The target was a type II toxin-antitoxin system PemK/MazF family toxin from bacteria.

Target sequence: MKRGEIYWYTFKAPDKRRPILVLTRNTIIPYLNTVTIAPITTRIRDIPSEVLLTTEDGMYETCVINFDNIQTVSQTKIGKIITRLSPERLDDIRKAISFALELDNNLW

Starting nanobody, numbered sequentially along its chain: QVQLVESGGGLVQPGGSLRLSCAASGFHFDKYHMNWVRQPPGKGLEWVSGIDPDGSTQTYADSVEGRFTIIRDNDKKMVYLQMTSLKTEDTAVYYCARERFAPDDEDEPDFAVEGQGTQVTVSS

Structure prediction before any mutation:
């Protein structure tokens, strides 16, 4: 499991699965029972805290990563890999996270 | 464009067996989880069984585990439900359903009923 990979994730309901993007930095993942993720949905809101993914990214259909719903989850619920995002997409992800958390703002 | 056509239902006695079939078209069948759901008389939809895209993992509702087997054939774009030891409680219209990819958690169901279904009646 590595940062920037997209996996199936099993929610608490039986058989309820969603794609998720792994966000936790690679160096700490082996030492944690949890992992920080962003969920993926086909409901597209066209807002800067979302990143559009397509079949060119390895997704089954057009969807978005939703950085307004970042979560920390158990690694034991991470299922099969779907795809790994190319390095070129990582800048889009950085910008969307920075917007969602207001990291470009001097309020920190 | 998604089409799911169920068949193989009928009237059986308790303890009997049936095999339901589902013919799929209009989507990349081998990329999706497939499910059987049923609607008993006067009740809502109830999940029965599911199978992952490559057919390696099957899941079952507690009420049918050990009696029903879900199978898929990706070359023929078919899903089957082998039912044995049928009970009167298994009486329902059975639907094959494609699991949606990444539906919104609050506003969209995980499955969409697309076909007419097939009636299974277990008479006492």
């Amino acid at each position: 499991m590595k940062r920037g990979e997209i996996y199936w994730y099993t929610f608490k309901a039986p058989d309820k699965r969603r794609p998720i993007l792994v966000l936790t930095r690679n160096t700490i993942i082996p030492y944690l029972n949890t992992v920080t993720i962003a969920p993926i949905t086909t409901r597209i809101r066209d807002i800067p805290s979302e990143v559009l993914l397509t079949t060119e990214d390895g997704m089954y259909e057009t969807c978005v990563i939703n950085f307004d719903n970042i979560q920390t989850v158990s690694q034991t619920k991470i299922g099969k890999i779907i795809t790994r995002l190319s390095p070129e997409r990582l800048d889009d992800i950085r910008k969307a996270i920075s917007f969602a958390l207001e990291l470009d703002n001097n309020l920190w | 464009q998604v089409q799911l056509v169920e068949s193989g239902g009928g009237l059986v006695q308790p303890g009997g067996s049936l095999r339901l079939s589902c013919a799929a078209s209009g989507f990349h069948f081998d990329k999706y989880h497939m499910n059987w759901v049923r609607q008993p008389p006067g009740k809502g939809l109830e999940w029965v069984s599911g199978i992952d895209p490559d057919g390696s993992t099957q899941t079952y509702a507690d009420s049918v585990e050990g009696r029903f087997t879900i199978i898929r054939d990706n070359d023929k774009k078919m899903v089957y439900l082998q039912m044995t030891s049928l009970k009167t409680e298994d009486t329902a219209v059975y639907y094959c359903a494609r699991e949606r990819f990444a539906p919104d958690d609050e506003d969209e169901p995980d499955f969409a009923v697309e076909g007419q279904g097939t009636q299974v009646t277990v008479s006492s």

All structures and effects on binding were computational predictions, not measurements.

## Round 1

The first substitutions in the binder were Glu99Arg and Phe101Tyr. Glu99 had formed a salt bridge with target Arg17, and Phe101 had sat in a target pocket of Trp8, Pro19, Met59, Tyr60, Glu61 and Cys63. With both present, the binder's hold was predicted to loosen. No reliable pose emerged; Arg99 plausibly repelled Arg17. The starting nanobody remained the working design.

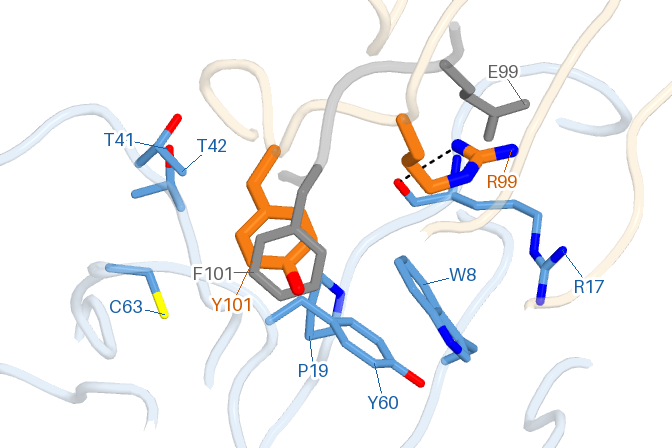
Phe101Tyr and Glu99Arg (old side chains gray, new orange) with target residues in blue, including Trp8, Arg17 and Tyr60. Here and below, any dashes link polar atoms that lie close in one sampled model; the text follows the consensus of the predictions, so the two can differ.

## Round 2

Phe101Leu changed the pocket residue, and Pro103Glu replaced a proline that lay against target Arg18 and hydrogen-bonded to it through the backbone. Judged against the working design, the modelled hold was looser. The binder could not be placed with confidence; leucine may have underfilled the pocket.

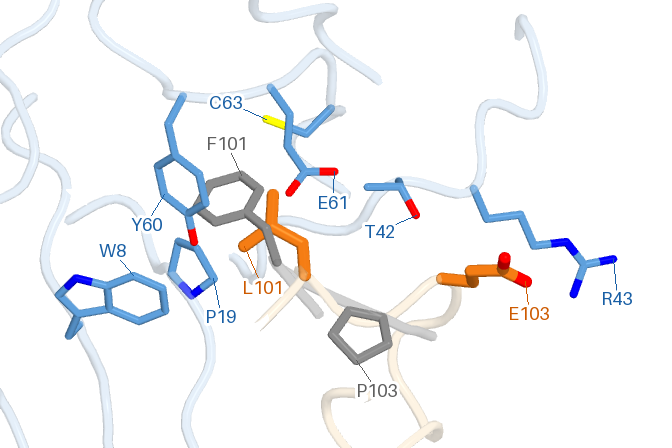
Phe101Leu and Pro103Glu with target Trp8, Pro19, Arg43 and Tyr60.

## Round 3

Asp52Tyr and Glu99Tyr replaced acids paired with target Lys80 and Arg17, respectively. They hurt predicted binding. The pose was uncertain, perhaps because neutral tyrosines could preserve neither salt bridge.

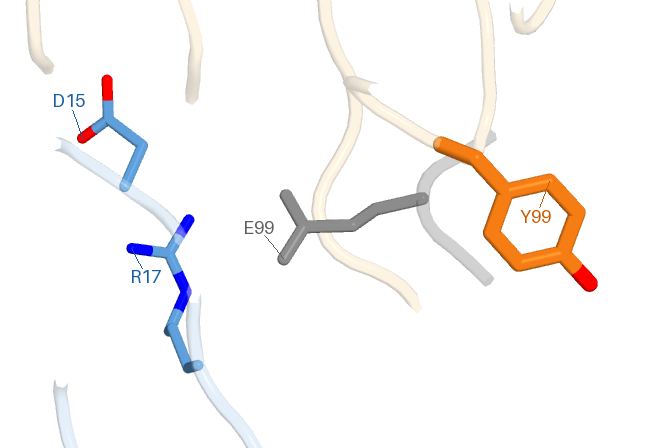
Glu99Tyr, overlaid on the earlier pose, with target Asp15 and Arg17.

## Round 4

Thr59Lys, Ala102Gln and Asp104Tyr came together. Thr59 had no stable contact, Ala102 touched target Pro19 and made backbone hydrogen bonds to Thr41 and Thr42, and Asp104 paired with target Arg43. The trio seemed to hurt modelled binding. No dependable pose resulted; crowding at 102 or the lost charge at 104 could have contributed.

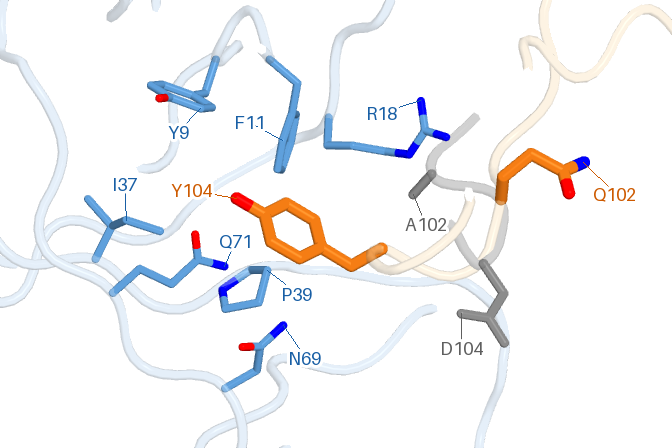
Asp104Tyr and Ala102Gln, overlaid on the earlier pose, with target Phe11, Arg18 and Pro39.

## Round 5

Asp52Phe replaced the partner of target Lys80, and Ala102Leu enlarged the residue beside target Pro19 and Thr41. With these in place, the hold was expected to loosen. The placement was unresolved, leaving a lost salt bridge and excess bulk as possible causes.

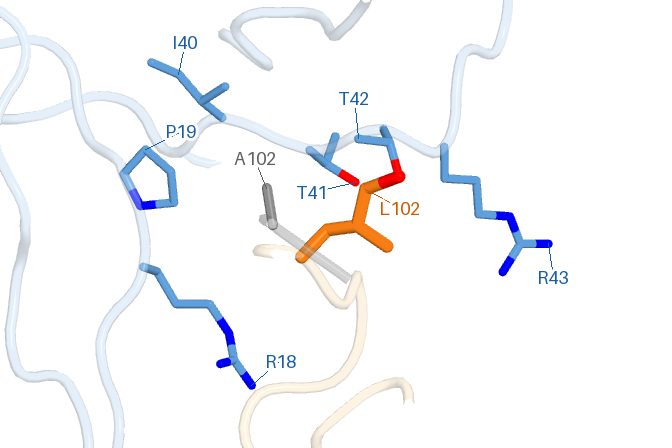
Ala102Leu with target Pro19, Thr41 and Thr42.

## Round 6

His28Leu changed a residue with no lasting contact, and Pro103Leu changed the proline against target Arg18. Compared with the working design, the predicted hold was far firmer, and both were carried forward.

The pose shifted. Leu28 rested on target Tyr60, while Leu103 lay against target Phe11 and Lys16 and made a backbone-to-backbone hydrogen bond with Arg17. Proline lacks an amide hydrogen, so leucine may have helped through its backbone as well as its nonpolar side chain, although neither substitution was tested alone.

Binder Tyr32 also settled against target Tyr60, and binder Arg98 and Asp104 gained salt bridges to target Glu61 and Arg18, respectively. Binder His33, Trp47 and Asp52 lost their contacts.

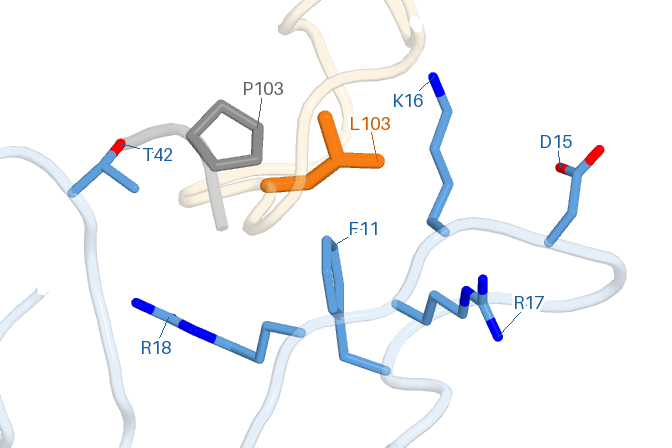
Pro103Leu with target Phe11, Lys16, Arg17 and Arg18.

## Round 7

Asp104Tyr and Asp105Phe made two acids aromatic. Asp104 had bridged target Arg18 and Arg43 and hydrogen-bonded to Thr41, while Asp105 grazed target Phe11. Predicted binding suffered greatly. No trustworthy pose was found; removing the charge between two arginines was a likely cost.

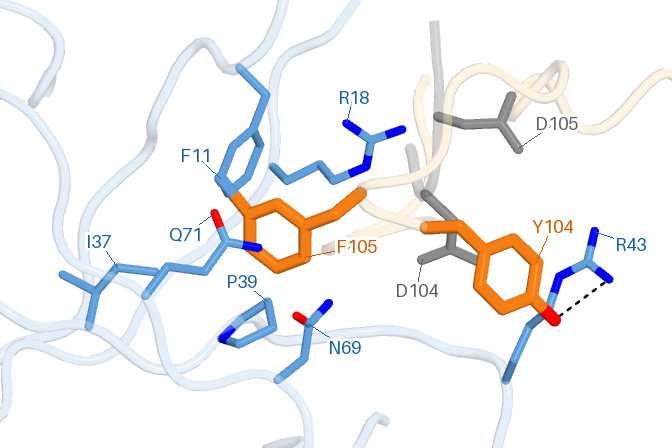
Asp104Tyr and Asp105Phe with target Phe11, Arg18 and Arg43.

## Round 8

Tyr32Ala removed a ring contacting target Tyr60 and Glu61, and Phe101Leu removed the ring in the pocket. The pair appeared to hurt computed binding badly. The pose was unreliable, and the smaller side chains probably covered too little nonpolar surface.

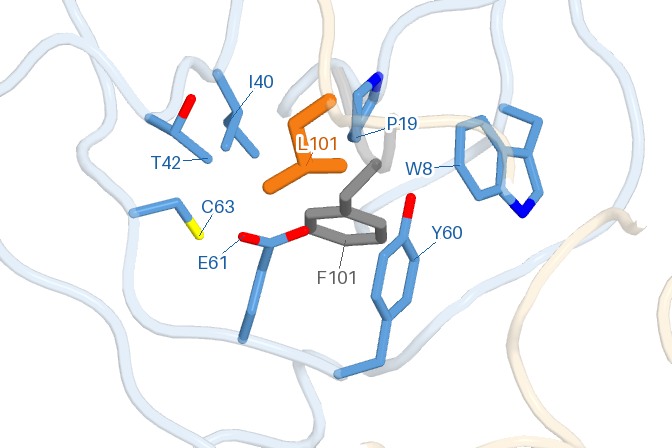
Phe101Leu with target Trp8, Pro19 and Tyr60.

## Round 9

This round combined His33Thr, Pro109Leu and Asp110Pro. His33 and Pro109 had no steady contacts, while Asp110 paired with target Lys16 but lay near the like-charged target Asp15. With all three present, the hold was predicted to tighten, and they joined the working design.

Pro110 rested against target Asp15, Leu109 brushed target Lys16, and Thr33 remained uninvolved. Relief of charge repulsion may have outweighed the lost salt bridge, though the individual effects were not separated.

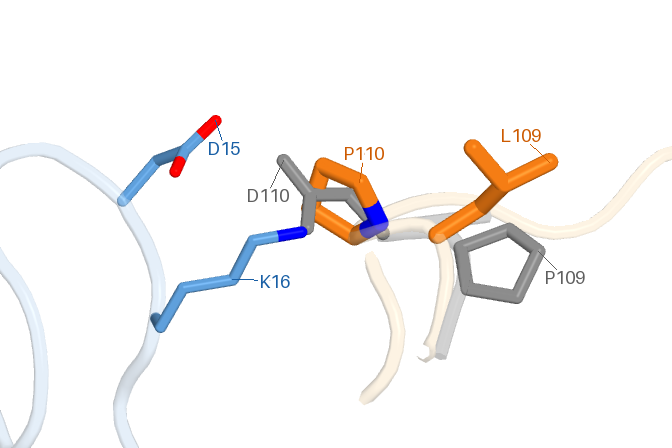
Asp110Pro and Pro109Leu with target Asp15 and Lys16.

## Round 10

Leu103Pro restored proline where leucine had touched target Phe11, Lys16 and Arg17, and Asp104Glu lengthened the acid between target Arg18 and Arg43. Against the working design, the modelled hold was far looser. Pro103 made only glancing contacts, without the backbone hydrogen bonds. Glu104 still reached target Thr41 but lost both salt bridges, suggesting that charge needed the right loop geometry.

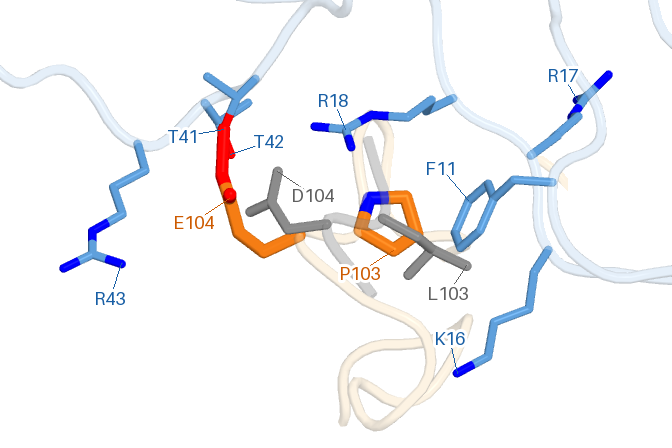
Asp104Glu and Leu103Pro with target Phe11, Arg18, Thr41 and Arg43.

## Round 11

Glu99Arg reversed the charge facing target Arg17, and Leu109Tyr enlarged a residue that skimmed target Lys16. They severely hurt predicted binding. As in round 1, no credible pose emerged, consistent with repulsion between arginines.

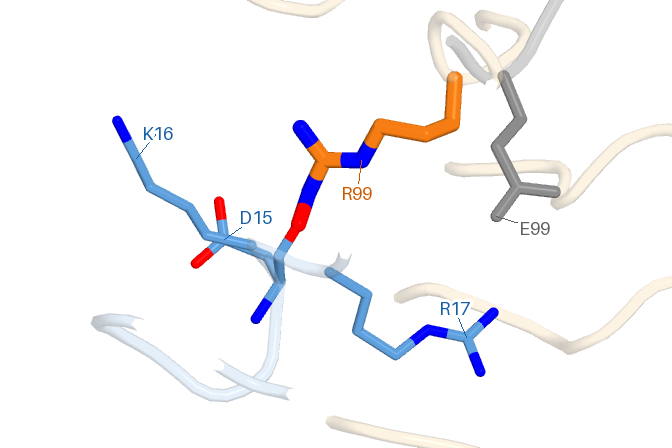
Glu99Arg with target Asp15, Lys16 and Arg17.

## Round 12

Phe101Ser replaced the pocket ring, and Asp105Trp replaced an acid lightly touching target Phe11. Modelled binding seemed much weaker. The binder's position was uncertain, but small, polar serine would presumably have left the pocket largely empty.

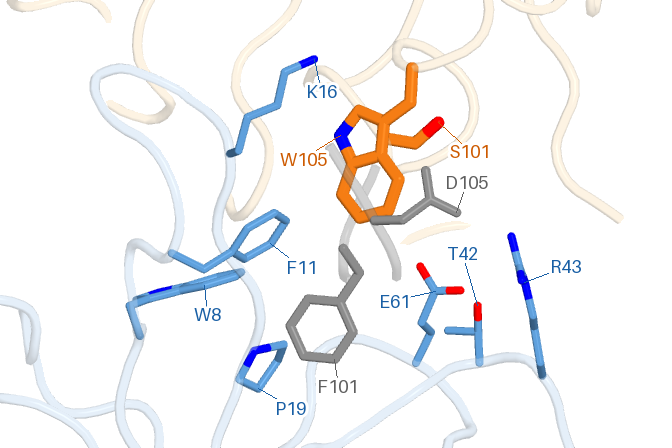
Phe101Ser and Asp105Trp, overlaid on the earlier pose, with target Trp8, Phe11 and Pro19.

## Round 13

Phe101Tyr, Leu103Phe and Asp104Ser changed the residues facing the target's pocket, its Phe11 and Lys16, and its Arg18 and Arg43, respectively. With these present, the hold was expected to loosen sharply.

Tyr101 kept the pocket contacts and added a hydrogen bond to the backbone of target Tyr60. However, Phe103 lost the backbone hydrogen bonds, Ser104 lost both salt bridges, and binder Glu108 no longer paired with target Arg43. These losses probably outweighed the new bond.

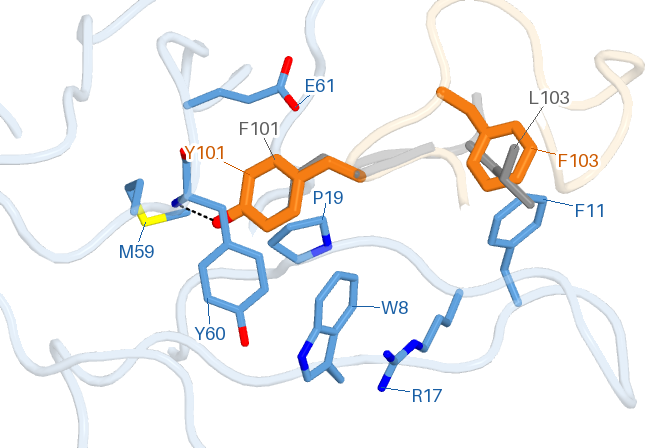
Phe101Tyr and Leu103Phe with target Trp8, Phe11, Arg17 and Tyr60.

## Round 14

Phe101Leu, Ala102Met and Leu103Phe altered the pocket residue, the alanine skirting target Pro19 and Thr41, and the leucine on target Phe11. Relative to the working design, the predicted hold was far looser. Without a dependable pose, the contacts offered no explanation.

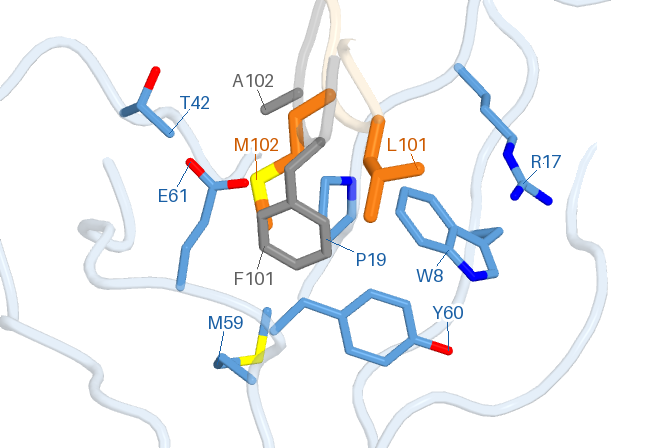
Phe101Leu and Ala102Met with target Trp8, Pro19, Thr42 and Tyr60.

## Round 15

Ala102Ile enlarged the lightly contacting alanine, and Leu103Pro replaced the backbone partner of target Arg17. Together they greatly hurt computed binding. Ile102 fitted against target Arg18, Pro19 and Ile40 through Thr42, but Pro103 lost the contacts with target Phe11, Lys16 and Arg17, and binder Glu108 disengaged. The added packing apparently could not compensate.

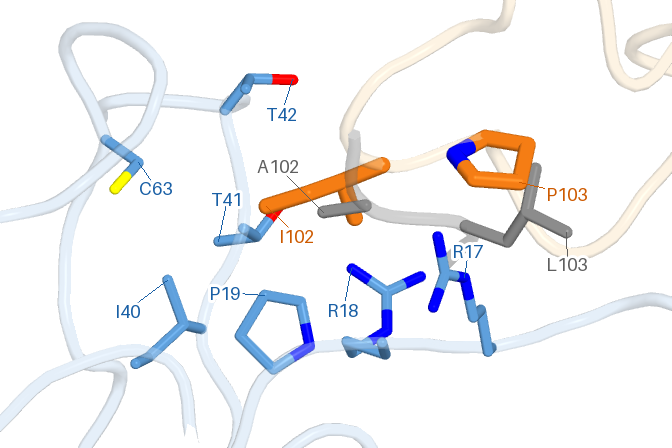
Ala102Ile and Leu103Pro with target Arg17, Arg18, Pro19 and Thr41.

## Round 16

Tyr32Phe, Ala102Ile and Leu103Glu changed residues touching target Tyr60 and Glu61, Pro19 and Thr41, and Phe11 and Lys16, respectively. The set seemed to weaken predicted binding greatly. Phe32 stayed on target Tyr60, and Ile102 added packing. Glu103 paired with target Lys16 but lost leucine's packing and backbone bonds, probably a poor exchange.

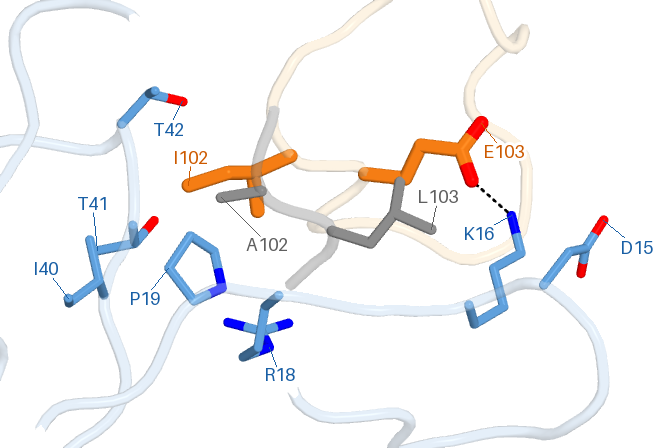
Ala102Ile and Leu103Glu with target Lys16, Pro19 and Thr41.

## Round 17

Tyr32Phe removed the hydroxyl from a residue hydrogen-bonded to target Glu61, and Phe111Trp enlarged one with no stable target contact. With both present, the hold was predicted to tighten, and both were kept. Phe32 still lay against target Tyr60, without the hydrogen bond, and Trp111 made no lasting contact. The bond appeared dispensable, but the contacts did not explain the gain.

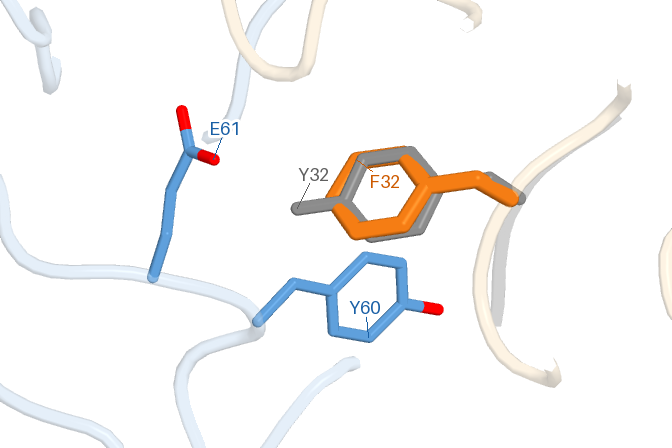
Tyr32Phe with target Tyr60 and Glu61.

## Round 18

Leu28Asp replaced the leucine on target Tyr60, and Phe101Tyr added a hydroxyl to the pocket ring. Judged against the working design, the modelled hold was far looser. No reliable pose emerged; added polarity may have disrupted either nonpolar contact.

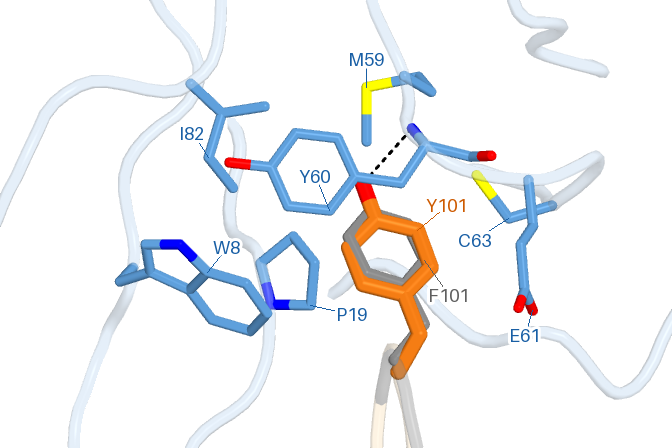
Phe101Tyr with target Trp8, Pro19, Met59 and Tyr60.

## Final design

The round 17 design was the best overall, with far better predicted binding than the start. It carried His28Leu, Tyr32Phe, His33Thr, Pro103Leu, Pro109Leu, Asp110Pro and Phe111Trp.

Final sequence: QVQLVESGGGLVQPGGSLRLSCAASGFLFDKFTMNWVRQPPGKGLEWVSGIDPDGSTQTYADSVEGRFTIIRDNDKKMVYLQMTSLKTEDTAVYYCARERFALDDEDELPWAVEGQGTQVTVSS

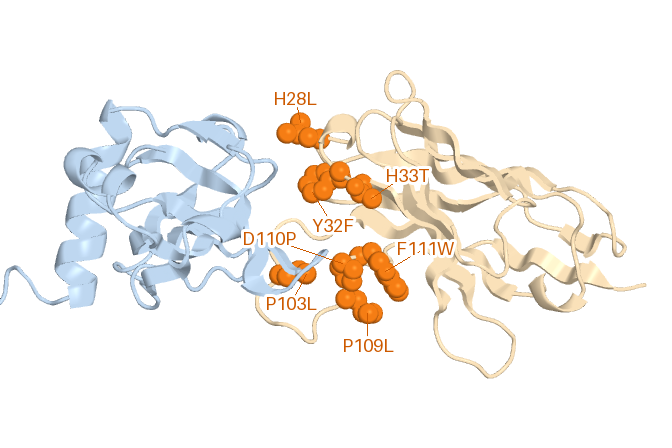
The final complex, with the target pale blue, the binder pale orange and side chains differing from the start as orange spheres.

## What the predictions favored

The predictions favored nonpolar packing flanked by salt bridges. Binder Phe101 filled the target pocket around Trp8 and Pro19, while binder Leu28, Lys31 and Phe32 gathered on target Tyr60. Binder Leu103 combined packing on target Phe11 and Lys16 with a backbone bond to Arg17. Acids at binder positions 99, 104, 106 and 108 met the target's Arg17, Arg18, Arg43 and Lys12, and binder Arg98 paired with target Glu61.

Because substitutions always came in groups, the cautions remained inferences. The predictions disfavored replacing binder Glu99, Phe101, Leu103 or Asp104, even conservatively where that was tried, as well as enlarging Ala102, stripping nonpolar side chains from positions 28 and 32, and possibly keeping an acid beside target Asp15.